The target was a ferrous iron transporter FeoA-like domain-containing protein, possibly a single domain of it. Its site combined an exposed strand with neighbouring helices and loops, and the binder was a nanobody (VHH).

Target sequence: MQTLREAKCGQTVTVVKITGEGATKRRIMDMGITKGTQIYIRKVAPLGDPVEVTVRGYELSIRKADAEIILVE

Starting nanobody: EVQLVESGGGLVQPGGSLRLSCAASGRTSNLAIMAWYRQAPGKGRELVAGILFTGSTNYADSVKGRFTISRDNAKNTLYLQMNSLRPEDTAVYYCAAARSAYFLYEGDSEADYDYWGQGTLVTVSS

Predicted complex (target, then binder):
């Protein structure tokens, strides 16, 4: 089990849980990222920020700080 | 390859209502976010409201409780219901869209949007 930030380009991962609380967790869930969501890693910038993904056929750019609280398998 | 066309602008008295529409045409199947911006005379363009593909919305503080953004994905149409209009709402209203959403950091910028309409004028005056 790893965070979304550590996932590699070309992988599809499944969300296990979102750690932390408050507005950041709510915004992540508002983007459609919840337990069981499949996330395809399209591109990771050289410093790991942002992580560019596909969720439900839509492109999202996820900042490092948010990616670190999304646990995936 | 995506065209946005706004409609519904006009002259309205303070306290009145208007409903803006924005028809999207072209390659519209993957627009992650759509938004309304406005530009009053002598001011820069400012975000009014945005809506994600999930239906989640965001509003500028100045319009919260008075304006409602909605999106009909089947018709590729964005709406803005404007109630309790005030003279300071007078502006050209622009529809905007982007293929990628970047809401997970604070603040979106007009540079984050790929497509823009030509605008529709809303005038709130007696």
């Amino acid at each position: 089990m790893q965070t979304l930030r550590e996932a590699k380009c070309g992988q599809t991962v499944t969300v296990v849980k979102i750690t932390g609380e408050g507005a950041t967790k709510r915004r992540i869930m508002d983007m459609g990222i919840t337990k069981g969501t499949q996330i395809y890693i399209r591109k990771v910038a050289p410093l790991g920020d942002p992580v560019e993904v596909t969720v439900r056929g839509y492109e999202l750019s996820i900042r490092k700080a948010d990616a670190e609280i999304i646990l995936v398998e | 390859e995506v065209q946005l066309v706004e409609s519904g602008g006009g002259l309205v008295q303070p306290g009145g209502s208007l409903r803006l529409s924005c028809a999207a045409s072209g390659r519209t199947s993957n627009l992650a976010i759509m938004a309304w911006y406005r530009q009053a005379p002598g001011k820069g363009r400012e975000l009014v409201a945005g809506i994600l593909f999930t239906g989640s919305t965001n509003y500028a503080d100045s319009v919260k409780g008075r304006f409602t953004i909605s999106r009909d994905n089947a018709k590729n149409t964005l709406y803005l219901q404007m109630n309790s209009l005030r003279p300071e709402d007078t502006a050209v209203y622009y529809c905007a869209a982007a293929r990628s959403a970047y809401f997970l950091y604070e603040g979106d910028s007009e540079a984050d949007y790929d497509y823009w309409g030509q605008g529709t004028l809303v005038t709130v005056s007696s």

All structures and binding outcomes here were computed predictions, with nothing measured experimentally. Numbering runs sequentially along each chain, without an antibody scheme.

Initially, the nanobody's CDR2 lay against target Asp30, Met31, Tyr58 and Leu60. In CDR3, Ala101 formed backbone hydrogen bonds with the target strand at Glu59 and Ser61. Each variant was built from, and compared with, the best design so far, called the parent sequence.

With p.Phe103Leu in CDR3, predicted binding was essentially unchanged. Phenylalanine had rested on target Met31; leucine also reached Ile33 and Ile62 and paired its backbone with Ser61. However, binder Ser100 lost its hydrogen bond to Ser61, perhaps cancelling the gain. The parent sequence was kept.

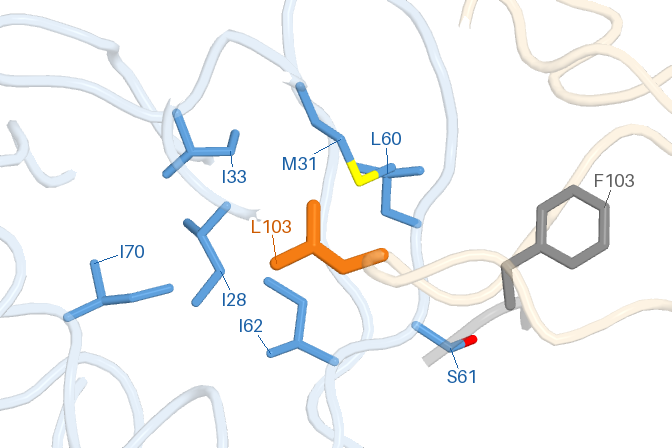
p.Phe103Leu near target Met31, Ile33 and Ile62, with the old binder overlaid on the new pose (old side chain gray, new orange, target blue). The close-ups each come from a single predicted structure, whose polar contacts are dashed; a bond that most other predictions lack is treated as absent in the text.

The variant p.Leu31Trp + p.Phe53Met ranked lower. In CDR1, Leu31 had only grazed target Tyr58, while CDR2's Phe53 had pressed against Tyr58 and Leu60. Losing that ring may have mattered, but no reliable pose emerged to show it.

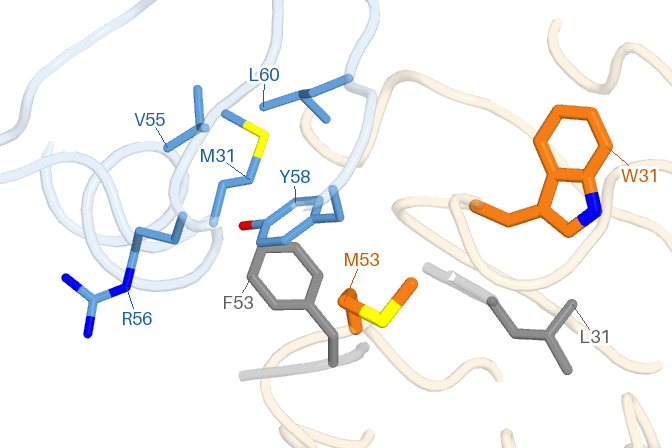
p.Leu31Trp + p.Phe53Met, with target Arg56, Tyr58 and Leu60.

Predicted binding was reduced by p.Thr54Ser + p.Tyr102Phe. Binder Thr54 had hydrogen-bonded to the target's Asp30 backbone and touched Met31, while binder Tyr102 had met Pro50, Ser61 and Arg63. The mutations removed just a methyl and a hydroxyl, but the resulting placement was too uncertain to interpret.

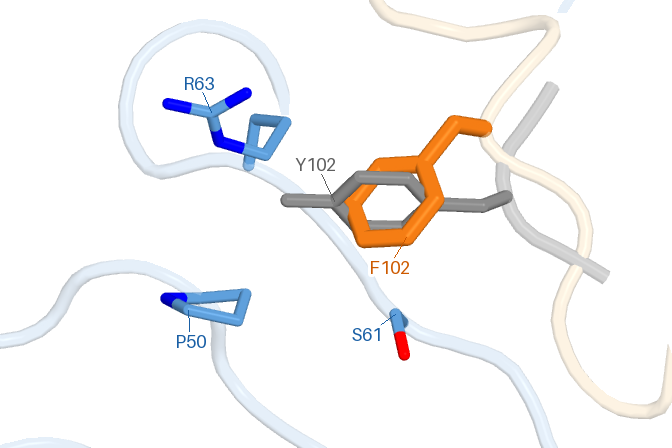
p.Tyr102Phe beside target Pro50, Ser61 and Arg63.

In CDR2, p.Ser56Ala improved predicted binding and entered the parent sequence. Both side chains sat against target Asp30, suggesting that the hydroxyl was dispensable. Elsewhere, binder Phe103 gained contact with target Arg63, though the contacts offered no clear cause for the improvement.

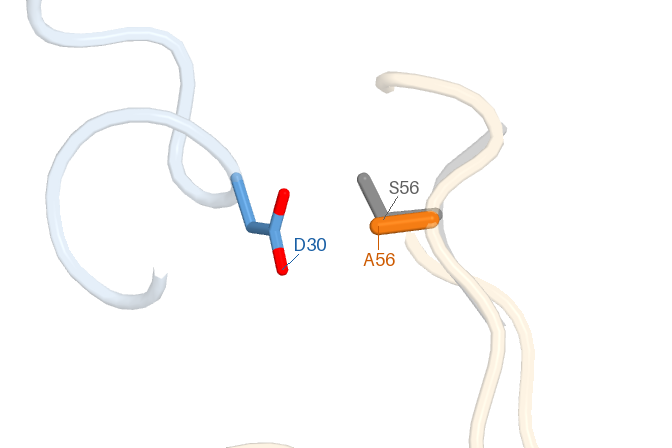
p.Ser56Ala next to target Asp30.

The pair p.Leu52Pro + p.Phe53Val ranked far lower. These CDR2 residues had covered target Asp30, Arg56, Tyr58 and Leu60, and their replacements could not be placed with confidence. Proline restricts the backbone and valine has less reach than phenylalanine, so either could have disturbed the fit.

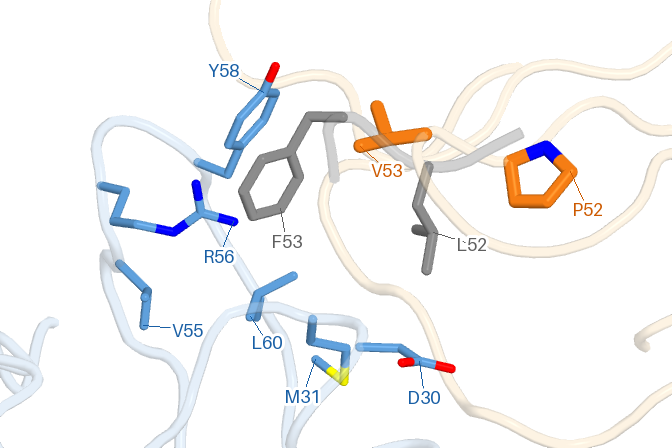
p.Leu52Pro + p.Phe53Val, with target Asp30, Met31, Tyr58 and Leu60.

A variant carrying p.Ala32Val + p.Tyr102Gly was predicted to bind worse. Binder Ala32 had touched target Tyr58, and binder Tyr102 had touched Ser61. Crowding by valine or extra flexibility from glycine was plausible, but remained conjecture without a dependable pose.

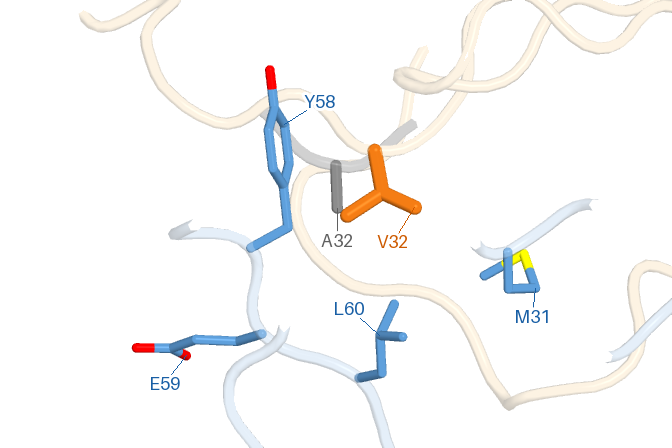
p.Ala32Val near target Tyr58, Glu59 and Leu60.

In CDR3, p.Ser100Lys + p.Ala101Val ranked higher, and both mutations were carried forward. Serine had leaned on target Glu59; lysine extended along Glu59, Leu60 and Ser61 and formed a salt bridge with Glu52, despite the nearby positive charge of target Arg42. Valine preserved alanine's backbone bonds and added hydrophobic contact with target Met31 and Leu60. Binder Phe103 left target Arg63. Charge pairing and fuller packing could both have helped, but neither mutation was tested alone.

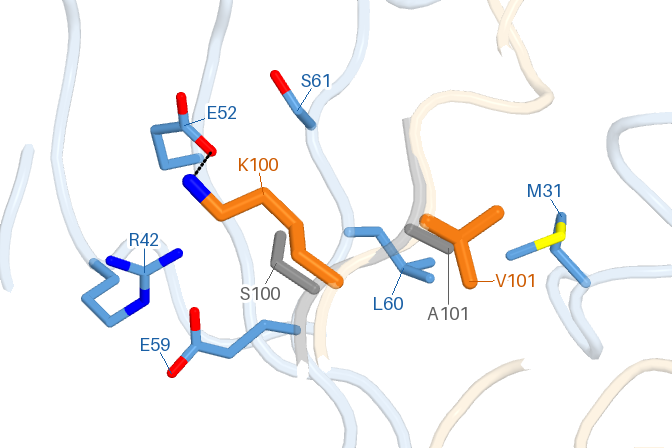
p.Ser100Lys + p.Ala101Val among target Met31, Arg42, Glu52 and Leu60.

With p.Thr54Ile + p.Tyr105Arg, predicted binding was greatly reduced. Isoleucine, which has no hydroxyl, lost threonine's hydrogen bond to target Asp30 and lay against Arg56 and Tyr58 instead. Binder Tyr105 had bonded to target Ser61 and rested on Arg63, whereas arginine only brushed Arg27 and Arg63, possibly repelled by them. Binder Leu52 and Ala56 also left Asp30, and binder Phe53 left target Arg56.

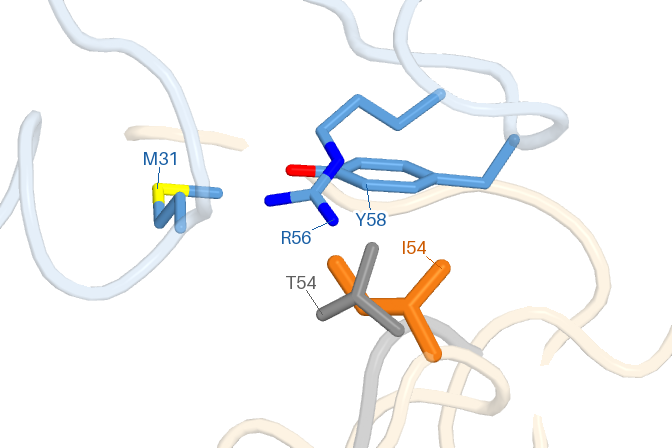
p.Thr54Ile with target Met31, Arg56 and Tyr58, the old binder overlaid on the new pose.

The CDR1 mutation p.Leu31His ranked lower. Histidine, like leucine, scarcely reached target Tyr58, while binder Asn30 gained contact with that tyrosine and a hydrogen bond to the target's Gly57 backbone. These contacts did not explain the decline.

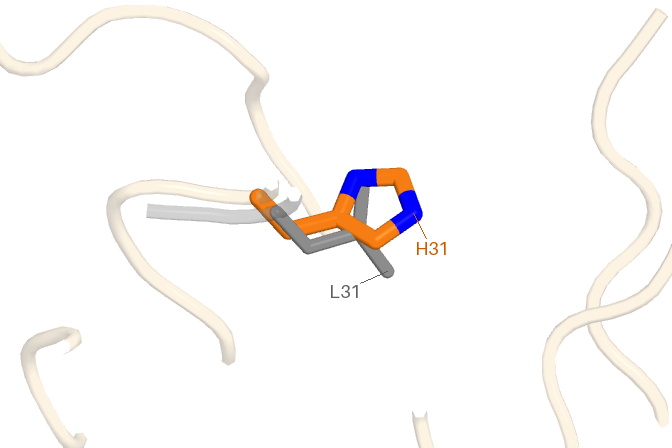
p.Leu31His, with no target residue near enough to draw.

Combining p.Phe53Ile + p.Leu104Thr sharply reduced predicted binding. Isoleucine held target Tyr58 but lost Arg56 and Leu60. Binder Leu104 had nestled among target Arg27, Ile28, Met31 and Ile62, whereas the smaller, polar threonine met only Arg63. Binder Leu52 also lost target Asp30. Poorer hydrophobic coverage in either loop could have been responsible.

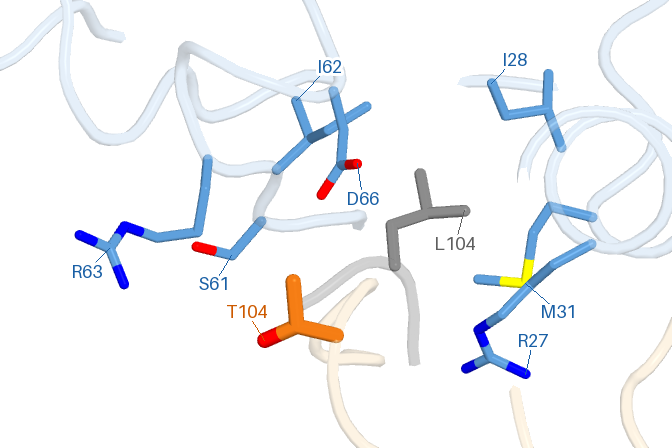
p.Leu104Thr with target Arg27, Ile28, Met31, Ile62 and Arg63.

The p.Leu52Met variant was predicted to bind worse. Both residues touched target Asp30 and Met31, so the contacts gave no explanation, although flexible methionine may have fitted less snugly.

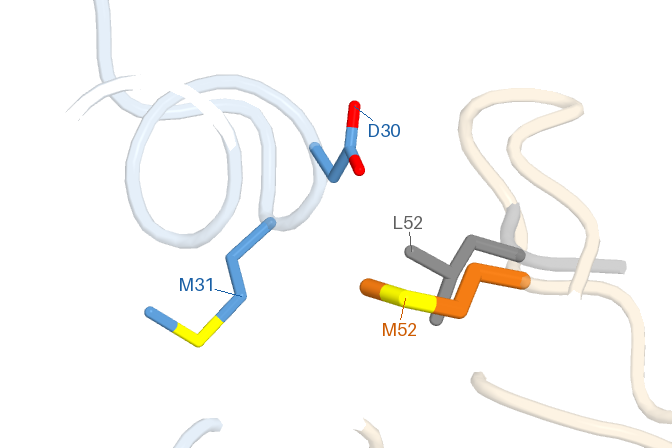
p.Leu52Met against target Asp30 and Met31.

With p.Phe103Leu + p.Leu104Gly, predicted binding was improved, and this variant became the parent sequence. Binder Phe103 had touched target Arg27 and Met31; leucine added Ile28, Ile62 and Asp66, plus backbone bonds with Ser61 and Arg63. It thus took over the patch vacated by binder Leu104, while Gly104 only skimmed the target. Since p.Phe103Leu alone had been neutral in the starting sequence, glycine may have given the loop room to settle, though the intervening mutations could also have contributed.

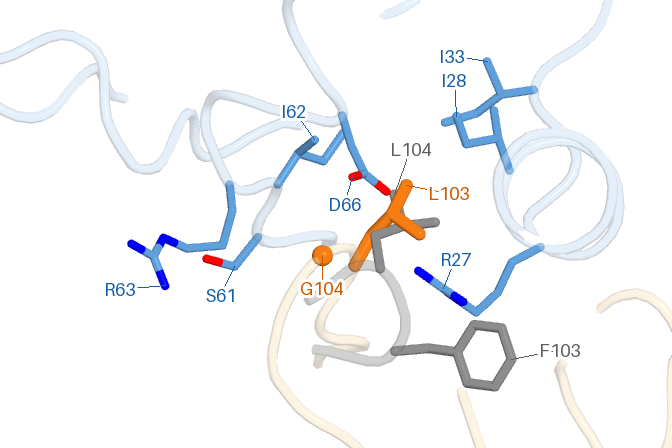
p.Phe103Leu + p.Leu104Gly among target Arg27, Ile28, Ser61, Ile62 and Arg63.

The variant p.Phe53Tyr + p.Tyr105Phe ranked much lower. Binder Tyr53 gained a hydrogen bond to the target's Met31 backbone but gave up Arg56 and Leu60. Binder Phe105 lost tyrosine's bond to target Ser61 and had no lasting contact. Binder Leu52, Lys100 and Leu103 also lost interactions with Asp30, Leu60 and Arg63, respectively. Adding one hydroxyl and removing another apparently unsettled both loops.

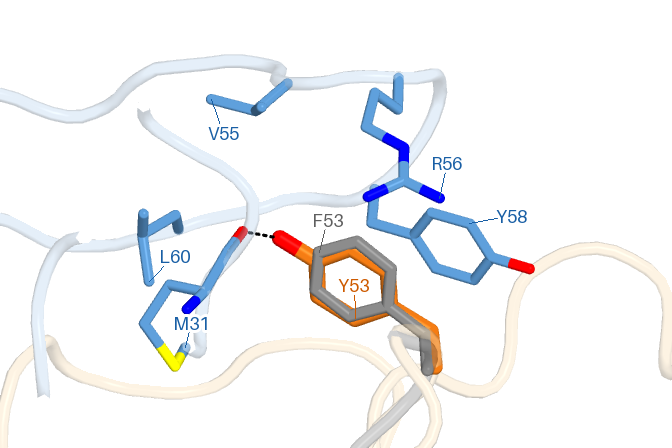
p.Phe53Tyr near target Met31, Arg56, Tyr58 and Leu60.

For p.Leu52Val + p.Phe53Leu, predicted binding was strongly reduced. Valine lost target Asp30 and hardly reached Met31, while leucine exchanged the ring's broad contact for a light touch on Gly57 and Tyr58. Binder Thr54 also lost its packing on target Asp30 and Met31. Both replacements were hydrophobic, suggesting that size and shape mattered too.

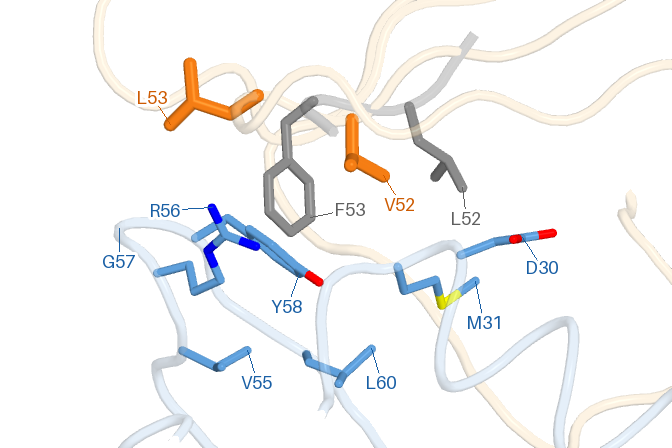
p.Leu52Val + p.Phe53Leu with target Asp30, Met31, Gly57 and Tyr58.

The combination p.Phe53Val + p.Tyr105Phe was predicted to bind far worse. Valine retained only target Tyr58, and binder Phe105 again failed to hold Ser61 and Arg63. Binder Leu52 and Thr54 lost packing on target Asp30, as did Lys100 on Leu60. Binder Val101 gained target Tyr58, evidently too little to compensate.

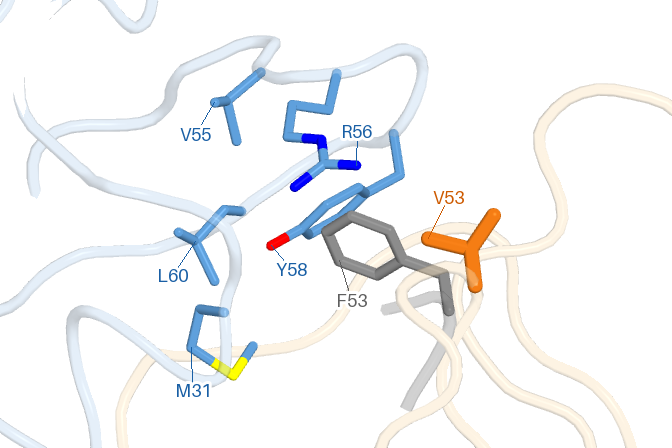
p.Phe53Val beside target Arg56, Tyr58 and Leu60.

In CDR3, p.Arg99His left predicted binding about the same, and the parent sequence stood. Either residue only grazed target Glu59, consistent with a peripheral position.

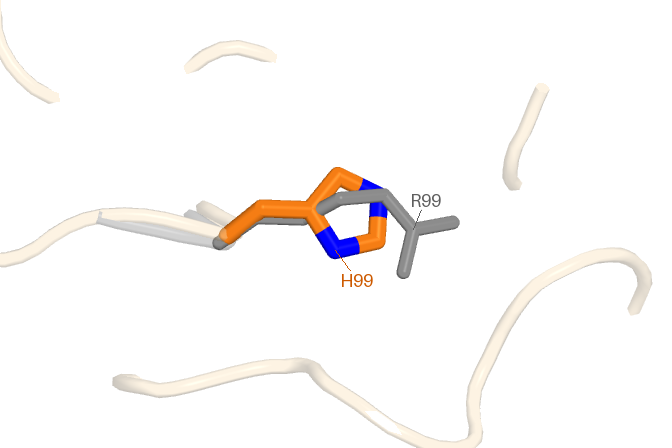
p.Arg99His, with no target residue close enough to show.

The best design overall carried p.Ser56Ala + p.Ser100Lys + p.Ala101Val + p.Phe103Leu + p.Leu104Gly. It ranked far higher than the start, and its interface was predicted with moderate confidence.

Final nanobody: EVQLVESGGGLVQPGGSLRLSCAASGRTSNLAIMAWYRQAPGKGRELVAGILFTGATNYADSVKGRFTISRDNAKNTLYLQMNSLRPEDTAVYYCAAARKVYLGYEGDSEADYDYWGQGTLVTVSS

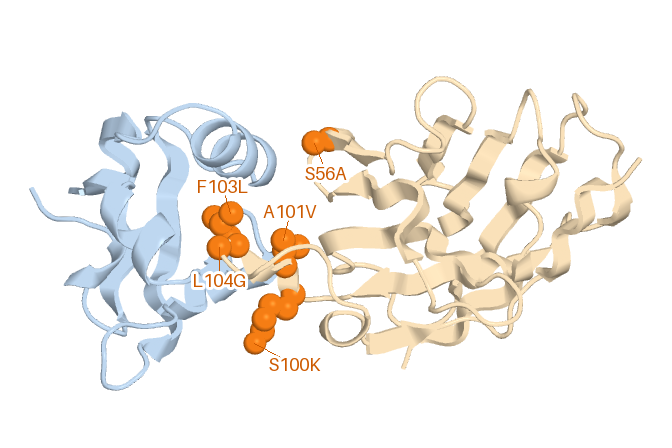
The final complex, with the target pale blue, the binder pale orange and mutated side chains as orange spheres.

Against this target, the predictions favored a CDR3 whose backbone at positions 101 and 103 paired with target Glu59, Ser61 and Arg63. The preferred side chains came in pairs: a long positive Lys100 reaching target Glu52 with a compact hydrophobic Val101 over Met31 and Leu60, and an aliphatic Leu103 against target Ile28, Met31 and Ile62 with a flexible Gly104 beside it. In CDR2, they favored Leu52, a hydrogen-bonding Thr54 and a small Ala56 around target Asp30, with the aromatic Phe53 spanning target Arg56, Tyr58 and Leu60.

The predictions argued against histidine at binder position 31 and methionine at 52. Every variant replacing binder Phe53, Thr54, Tyr102 or Tyr105 also ranked lower, even with similar side chains, although each carried a second mutation that could have shared the blame.